Notes on a nanobody against DNA polymerase III subunit alpha

The target is DNA polymerase III subunit alpha, possibly one domain of it: MASDLMLHEGKMVRIVADFIADKPVRTKRGDYMKFGTFLDVEGSFIDTVHFPPSLKQYPLNTAGIYLIEGKVVLDFGCPSIEVSWIGRMPLKPDPRSE
The binder is a nanobody, and residues are numbered sequentially along each chain. Starting sequence: QVQLVESGGRLVQTGGSLRLSCAASGDIDRIKRMGWFRQAPGKEREFVAAIGVLSGITYYADSVAGRFTISRDNAKNTVALQMNSLKPEDTAIYYCAALAYGDDGRPSIYWGQGTQVTVSS

Structure prediction before any mutation:
């Protein structure tokens, strides 16, 4: 949860959150980074930073709920997550799944 | 590189109000957060307020919470600090700050030159 992130500075965390918005940032090499904003299950906003390797494997282009893994950092004393891995949660389970 | 220019600092009476402004230029797309710090004579620079450029989420130091409001005009790449109910303890040089990411993925903090705020009794 966003309120707990201050307690985890420097640690890897795993959270589930709804994708709200992004802002692409072009690098000089033609790759890009993204700043992201997500909404957790308690309605708190979470700021994220996504780097080119992560975006190459897991593009952040589609609305939905994501599982986010990354390191908590404090920017101006305010928490955010530097994302190392992100994946989109399944929309529906297969009815035949065991 | 990011350049920051503050304006609006001046002498005001205790209980008065003042609005500071900061304009960002240069590699502004790389800015993640903007904010204000202040430094009183003989003291270390301290955090005052910050706002997330994408999210609009605001953060305040306890000493200014409820009296100061940070806001951002996305169209003009400016942030403002509305300071109400000013006290002599608020006397300081106020610095605009921006946290921005370089091509190497490392964040850096960029500072303006500062603007003097003086609160008289």
């Amino acid at each position: 949860m966003a309120s707990d992130l201050m307690l985890h500075e420097g640690k890897m965390v795993r959270i589930v959150a709804d994708f709200i918005a992004d802002k692409p940032v072009r690098t000089k090499r033609g790759d890009y980074m993204k700043f992201g904003t997500f909404l957790d299950v308690e309605g708190s906003f979470i700021d994220t930073v996504h780097f080119p390797p992560s975006l190459k494997q897991y593009p952040l282009n589609t609305a939905g709920i994501y599982l986010i893994e990354g390191k908590v950092v404090l920017d101006f004393g305010c928490p955010s997550i530097e994302v190392s891995w992100i994946g989109r949660m399944p929309l529906k389970p297969d009815p035949r799944s065991e | 590189q990011v350049q920051l220019v503050e304006s609006g600092g001046r002498l005001v009476q205790t209980g008065g109000s003042l609005r500071l402004s900061c304009a960002a230029s240069g590699d502004i797309d790389r800015i993640k957060r903007m904010g204000w710090f202040r430094q009183a004579p003989g003291k270390e620079r301290e955090f005052v307020a910050a706002i997330g450029v994408l999210s609009g989420i605001t953060y305040y130091a306890d000493s200014v919470a409820g009296r100061f409001t940070i806001s951002r005009d996305n169209a003009k790449n400016t942030v403002a600090l509305q300071m109400n109910s000013l006290k002599p303890e608020d006397t300081a040089i106020y610095y605009c700050a921006a946290l921005a990411y370089g091509d190497d993925g490392r964040p850096s903090i960029y500072w303006g030159q500062g603007t003097q705020v003086t609160v008289s009794s």

Nothing here was measured at the bench; the structures and the effects of the edits are both computed.

Against the target, K32->F is predicted to make for a far worse binder. K32 sits in CDR1 of the nanobody. In the template it lies against the target's F35 and V49, forms a salt bridge with D75 and hydrogen-bonds to S80. With F32 the model finds no placement it can trust, so there are no new contacts to read. Phenylalanine has no charge to offer D75, which may be part of the cost. The template stays the starting design.

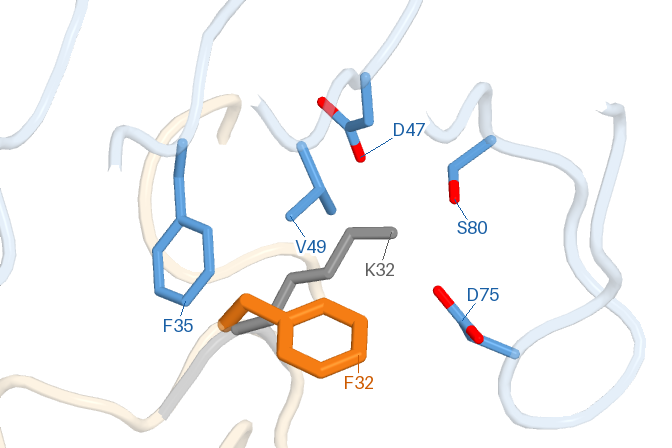
K32->F laid onto the earlier design's pose, with the old side chain in gray, the new one in orange and the target's F35, D47, V49, D75 and S80 in blue. Throughout, dashed lines are the polar contacts of just the one model drawn; some don't hold up in repeat predictions, and the text doesn't count them.

Under the D29->E/G35->R/Y101->R/G105->T variant, interaction with the target is predicted to be strongly disfavoured. D29 and G35 are in CDR1, Y101 and G105 in CDR3. Three of the four make only marginal contact in the template, but Y101 nestles among the target's M33, F35, V49 and F51 and hydrogen-bonds to E82. The mutant yields no dependable pose. Putting a charged arginine where an aromatic ring met mostly nonpolar residues probably hurts, though the four edits cannot be separated. None is kept.

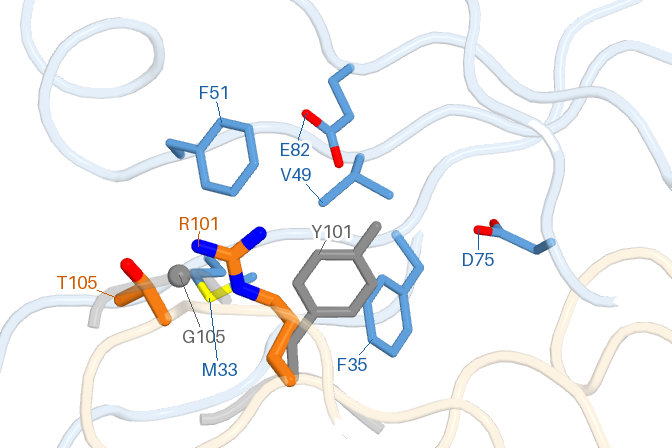
Y101->R and G105->T laid onto the earlier design's pose, with the target's M33, F35, V49, F51, D75 and E82.

As a variant of the template, Y59->H is predicted to be a stronger binder of the target. Residue 59 is in CDR2, and both the old tyrosine and the new histidine rest on the target's C78. Elsewhere the binder's R33 loses its hydrogen bonds to the backbone of D75, C78 and P79. The contacts listed therefore do not explain the gain; histidine is smaller and more polar than tyrosine, but whether that matters here is open. The template now carries H59.

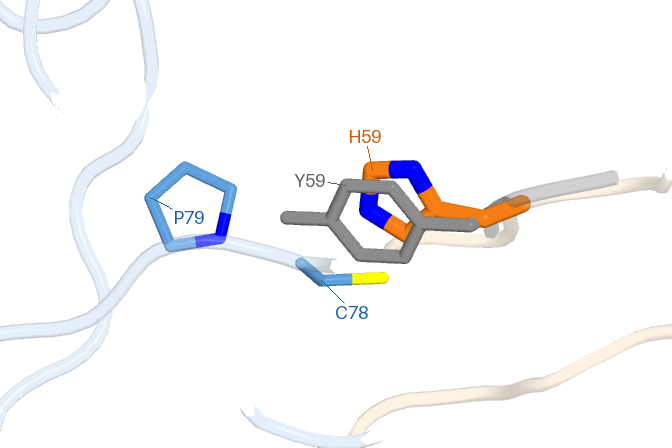
Y59->H, with the target's C78 and P79.

If K32->F is tested again, now beside H59, it should by prediction come out far behind the template. K32 still has its salt bridge with D75, its hydrogen bond to S80 and its contact with F35 and V49, and the phenylalanine mutant again gives no reliable pose. The histidine in CDR2 evidently does not make room for this edit. Loss of the positive charge remains a plausible contributor, and the ring's bulk may be another. The template keeps K32.

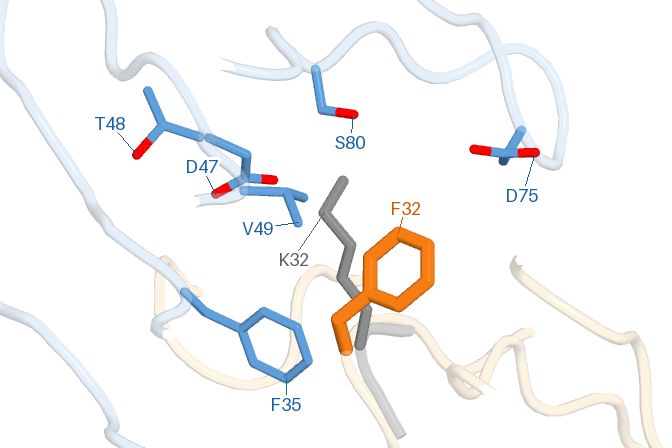
K32->F in the template carrying H59, with the target's F35, D47, T48, V49, D75 and S80.

In terms of binding, K32->V/L54->E/L99->R is predicted to be a large step backward from the template. K32 is in CDR1 with the contacts already described. L54, in CDR2, lies across the target's A21, D22, K23, F35 and G36, while L99, in CDR3, covers D75 and F76. No trustworthy pose comes back. The edits strip one charge and add two others, replacing two greasy side chains on the way, and that upheaval may be too much for the surface. Which edit weighs most cannot be told, and the template is unchanged.

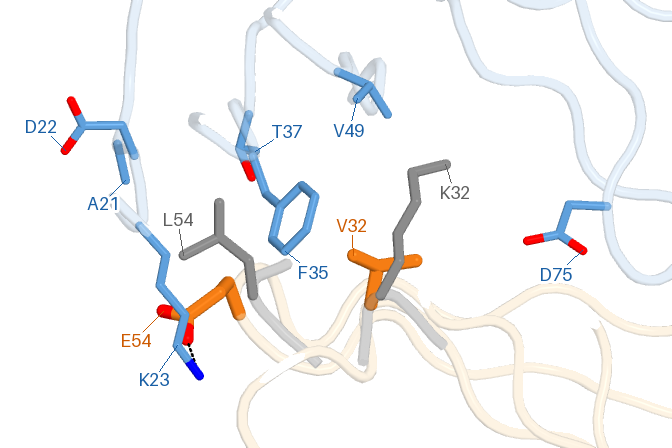
L54->E and K32->V, with the target's A21, D22, K23, F35, T37, V49 and D75.

For binding to the target, R30->K/V53->L/Y101->E is predicted to be strongly detrimental. R30, in CDR1, hydrogen-bonds to the backbone of the target's R26; V53, in CDR2, only grazes K23; Y101, in CDR3, sits against M33, F35, V49, F51 and E82 and hydrogen-bonds to E82. The mutant has no pose worth reading. A glutamate at 101 would bring negative charge towards E82 and give up the aromatic ring, a likely liability, but the other two edits may share the blame. All three are dropped.

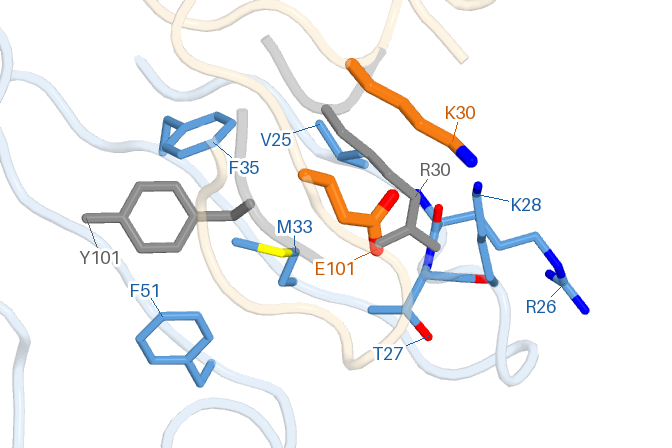
Y101->E and R30->K, with the target's V25, R26, T27, K28, M33, F35 and F51.

Against the target, G105->Y is predicted to make for a better binder. G105 is in CDR3 and has no side chain to speak of, so in the template it merely brushes F51 and E82. Y105 hydrogen-bonds to the target's R29 and settles against F51, P52 and P53. A tyrosine ring suits a patch made of a phenylalanine and two prolines, and this edit came alone, so the new contacts are a reasonable explanation. The template now carries H59 and Y105.

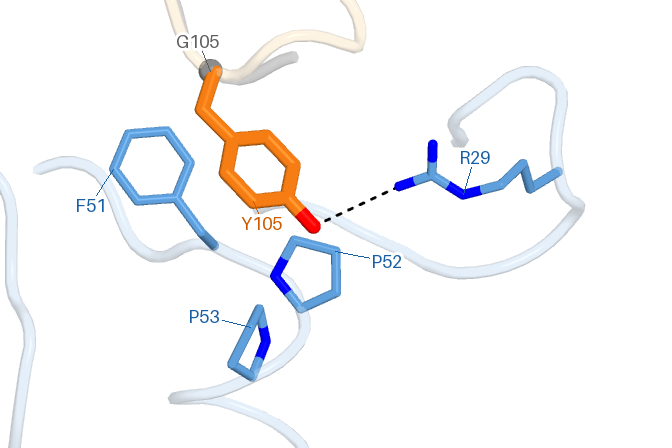
G105->Y, with the target's R29, F51, P52 and P53.

Under the L54->D variant, interaction with the target is predicted to be disfavoured. In CDR2, L54 spreads over A21, D22, K23, F35 and G36. D54 keeps only K23, with which it also forms a salt bridge. Nearby, K32 loses its hydrogen bond to S80, and Y105 exchanges contact with P53 for contact with M33. The new salt bridge apparently does not repay the lost nonpolar contact in this setting. The template keeps L54.

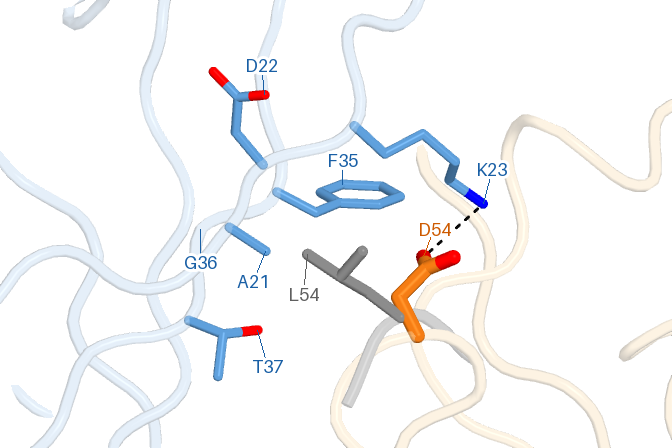
L54->D, with the target's A21, D22, K23, F35, G36 and T37.

As a variant of the template, K32->L/L54->D/L99->I/I109->T is predicted to be a stronger binder of the target. In CDR1, L32 still lies on F35 and V49 but gives up the salt bridge with D75 and the hydrogen bond to S80. In CDR2, D54 again pairs with K23. In CDR3, I99 stays on D75 and F76, and T109 stays on F76. R33 regains its hydrogen bonds to the backbone of D75, C78 and P79, which may help, while A50 loses F76 and D103 loses T27. D54 was unfavourable alone, so its effect seems to depend on its company; the edits are not separated. All four join H59 and Y105 in the template.

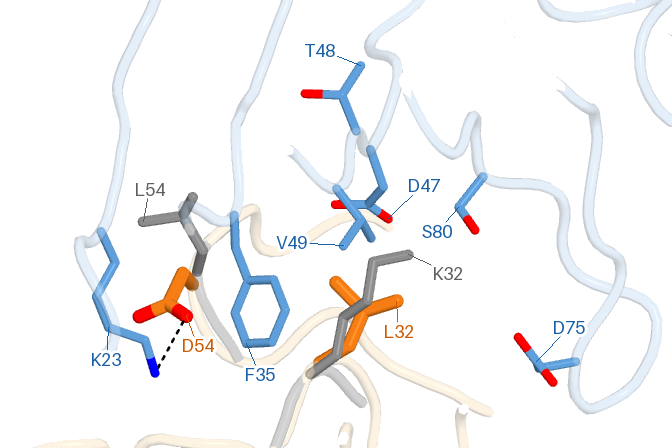
K32->L and L54->D, with the target's K23, F35, D47, T48, V49, D75 and S80.

If I28->V is tested, it should by prediction come out level with the template. I28 is at the edge of CDR1, where it just reaches the target's K23; V28 makes no lasting contact at all. Both side chains are nonpolar, and valine is only slightly smaller, so little is at stake here. The template keeps I28.

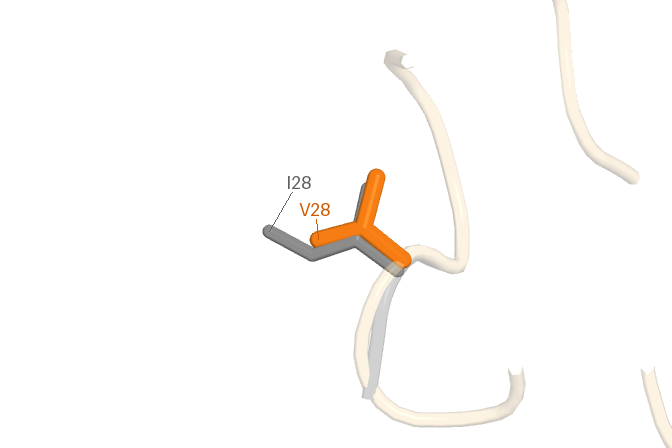
I28->V, where no target residue is close enough to be drawn.

In terms of binding, D29->N/R33->I/I99->V/D103->E is predicted to be a large step backward from the template. In CDR1, D29 makes a backbone hydrogen bond to K23, and R33 holds a salt bridge with D47 plus hydrogen bonds to the backbone of D75, C78 and P79. In CDR3, I99 covers D75 and F76, and D103 hydrogen-bonds to the backbone of K28. In the mutant the binder sits differently: I33 touches I20 and T37, V99 moves to F45 and D47, N29 hardly meets K23, and E103 has no steady partner. Isoleucine cannot replace arginine's charge beside D47, which probably matters, though four edits came together. None is carried forward.

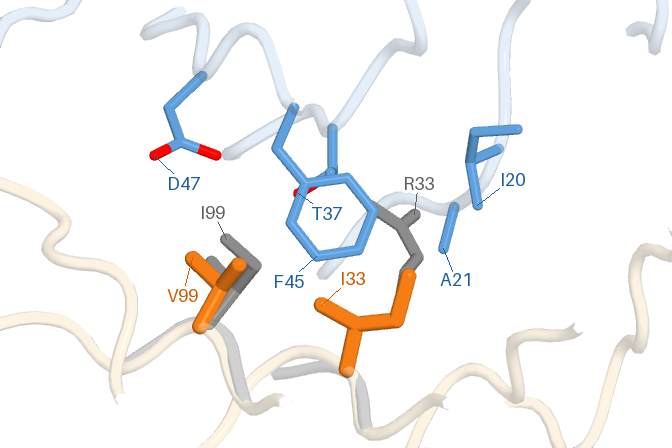
R33->I and I99->V, with the old binder laid onto the new pose and the target's I20, A21, T37, F45 and D47.

For binding to the target, A50->L/I57->Y/A97->D/Y101->D is predicted to be strongly detrimental. In CDR2, A50 lightly touches F76 and C78, and I57 lies on F45 and I46. In CDR3, A97 sits on F76, and Y101 keeps its place among M33, F35, V49, F51 and E82. The mutant gives no pose to rely on. Aspartates at 97 and 101 would set negative charge against largely nonpolar surroundings, a probable cost, but the group cannot be divided. The template stands.

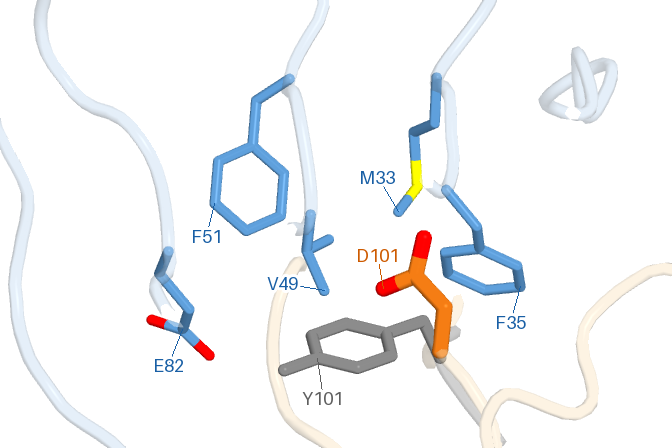
Y101->D laid onto the earlier design's pose, with the target's M33, F35, V49, F51 and E82.

Against the target, S55->N is predicted to make for a worse binder. S55, in CDR2, rests on T37 and hydrogen-bonds to D47; N55 hydrogen-bonds to both. Around it, L32 loses V49, and R33 gains a salt bridge with D75 while losing its hydrogen bonds to the backbone of D75 and C78. The larger amide may disturb these neighbours, so that one more hydrogen bond does not pay. The template keeps S55.

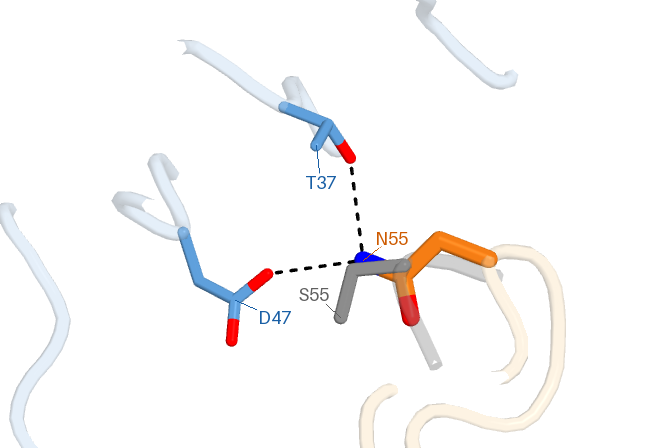
S55->N, with the target's T37 and D47.

Under the I31->V/L32->Y/R33->L variant, interaction with the target is predicted to be strongly disfavoured. All three residues are in CDR1. I31 only skims K23 and F35, L32 lies on F35 and V49, and R33 has its salt bridge with D47 and its backbone hydrogen bonds. The mutant adopts a different pose, in which V31 has no lasting contact, Y32 meets K23 and F35, and L33 sits on I20, T37 and F45. Leucine, like isoleucine before it, leaves D47 without a charged partner, a likely factor, though not an isolated one. The template is unchanged.

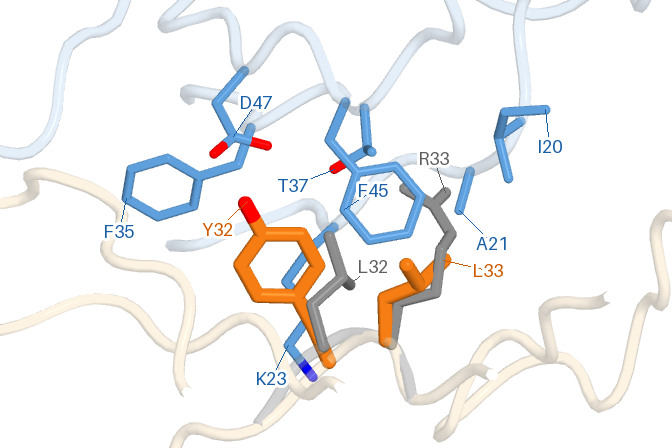
R33->L and L32->Y, with the old binder laid onto the new pose and the target's I20, A21, K23, F35, T37, F45 and D47.

As a variant of the template, G35->V is predicted to be an equally effective binder of the target. Residue 35, at the end of CDR1, only grazes F76 before and after. R33 gains a salt bridge with D75 but loses its hydrogen bond to that residue's backbone and its contact with F76; F47 also leaves F76, and D103 gains T27. These small exchanges may roughly cancel. The template keeps G35.

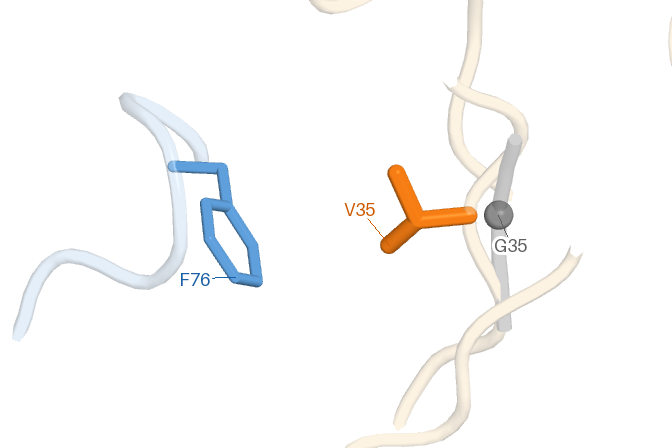
G35->V, with the target's F76.

If D29->F/R33->L/I57->F/H59->Y is tested, it should by prediction come out far behind the template. D29 and R33 are in CDR1 with the contacts already given; in CDR2, I57 lies on F45 and I46, and H59 on C78. No dependable pose emerges. The mutant gives up arginine's charge opposite D47 and also reverses the favourable histidine edit, and either could contribute. The template keeps all four residues.

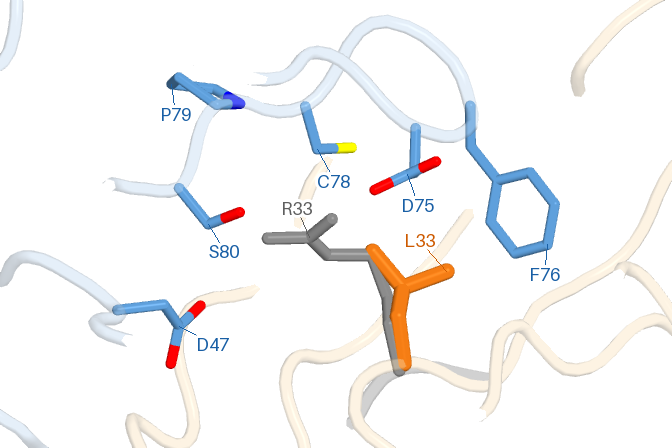
R33->L laid onto the earlier design's pose, with the target's D47, D75, F76, C78, P79 and S80.

In terms of binding, D29->L/S55->T/P107->A is predicted to be an improvement over the template. In CDR1, L29 keeps the backbone hydrogen bond to K23 and adds side-chain contact with it. In CDR2, T55 keeps the hydrogen bond to D47 and now touches T37, F45 and D47. In CDR3, P107 barely met D75 and E82, and A107 has no steady contact. Threonine keeps serine's hydroxyl and adds a methyl group, which may suit this spot, but the three edits are not separated. All three are carried forward.

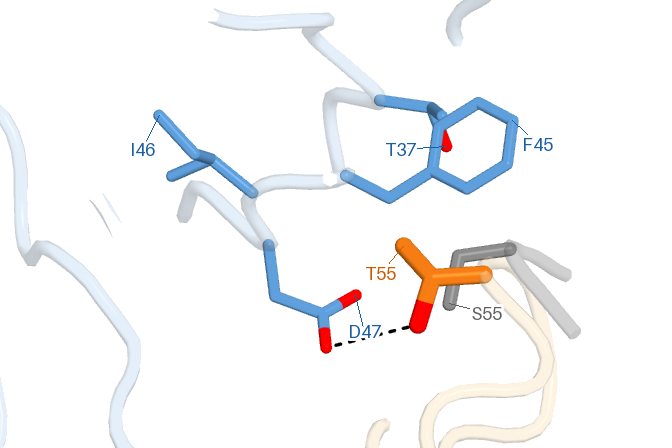
S55->T, with the target's T37, F45, I46 and D47.

This last mutant is the best design overall, predicted to be far better than the starting one. It carries D29->L, K32->L, L54->D, S55->T, Y59->H, L99->I, G105->Y, P107->A and I109->T. Final sequence: QVQLVESGGRLVQTGGSLRLSCAASGDILRILRMGWFRQAPGKEREFVAAIGVDTGITHYADSVAGRFTISRDNAKNTVALQMNSLKPEDTAIYYCAAIAYGDDYRASTYWGQGTQVTVSS

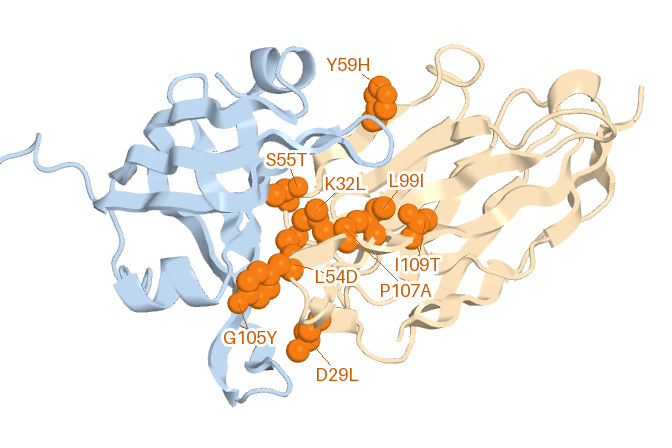
The whole final complex, target in pale blue and binder in pale orange, with the side chains that differ from the start as orange spheres.

What the predictions favour for this target is a binder that answers its acids and fills its nonpolar patches. R33 faces D47 and the backbone near D75; it should stay arginine, since every mutant with isoleucine or leucine there fares far worse, though always alongside other edits. Y101 should stay an aromatic residue with a hydroxyl, among M33, F35, V49 and F51 and beside E82; arginine, glutamate and aspartate all appear only in mutants that fail badly. Position 105 wants a tyrosine against F51, P52 and P53, and position 59 a histidine on C78; each of these gains came from a single edit.

Other lessons are more conditional. Position 32 accepts leucine in one favourable group, while phenylalanine fails alone and valine and tyrosine fail in company. Aspartate at 54 can pair with K23, but it is unfavourable alone and appears in a gain only with other changes. At 55, a small hydroxyl residue looks safer than asparagine. Near F76, the predictions favour keeping A50 and A97 small and position 99 nonpolar; leucine at 50, aspartate at 97 and arginine at 99 occur only in failing groups. Positions 28 and 35 tolerate valine but offer little to gain.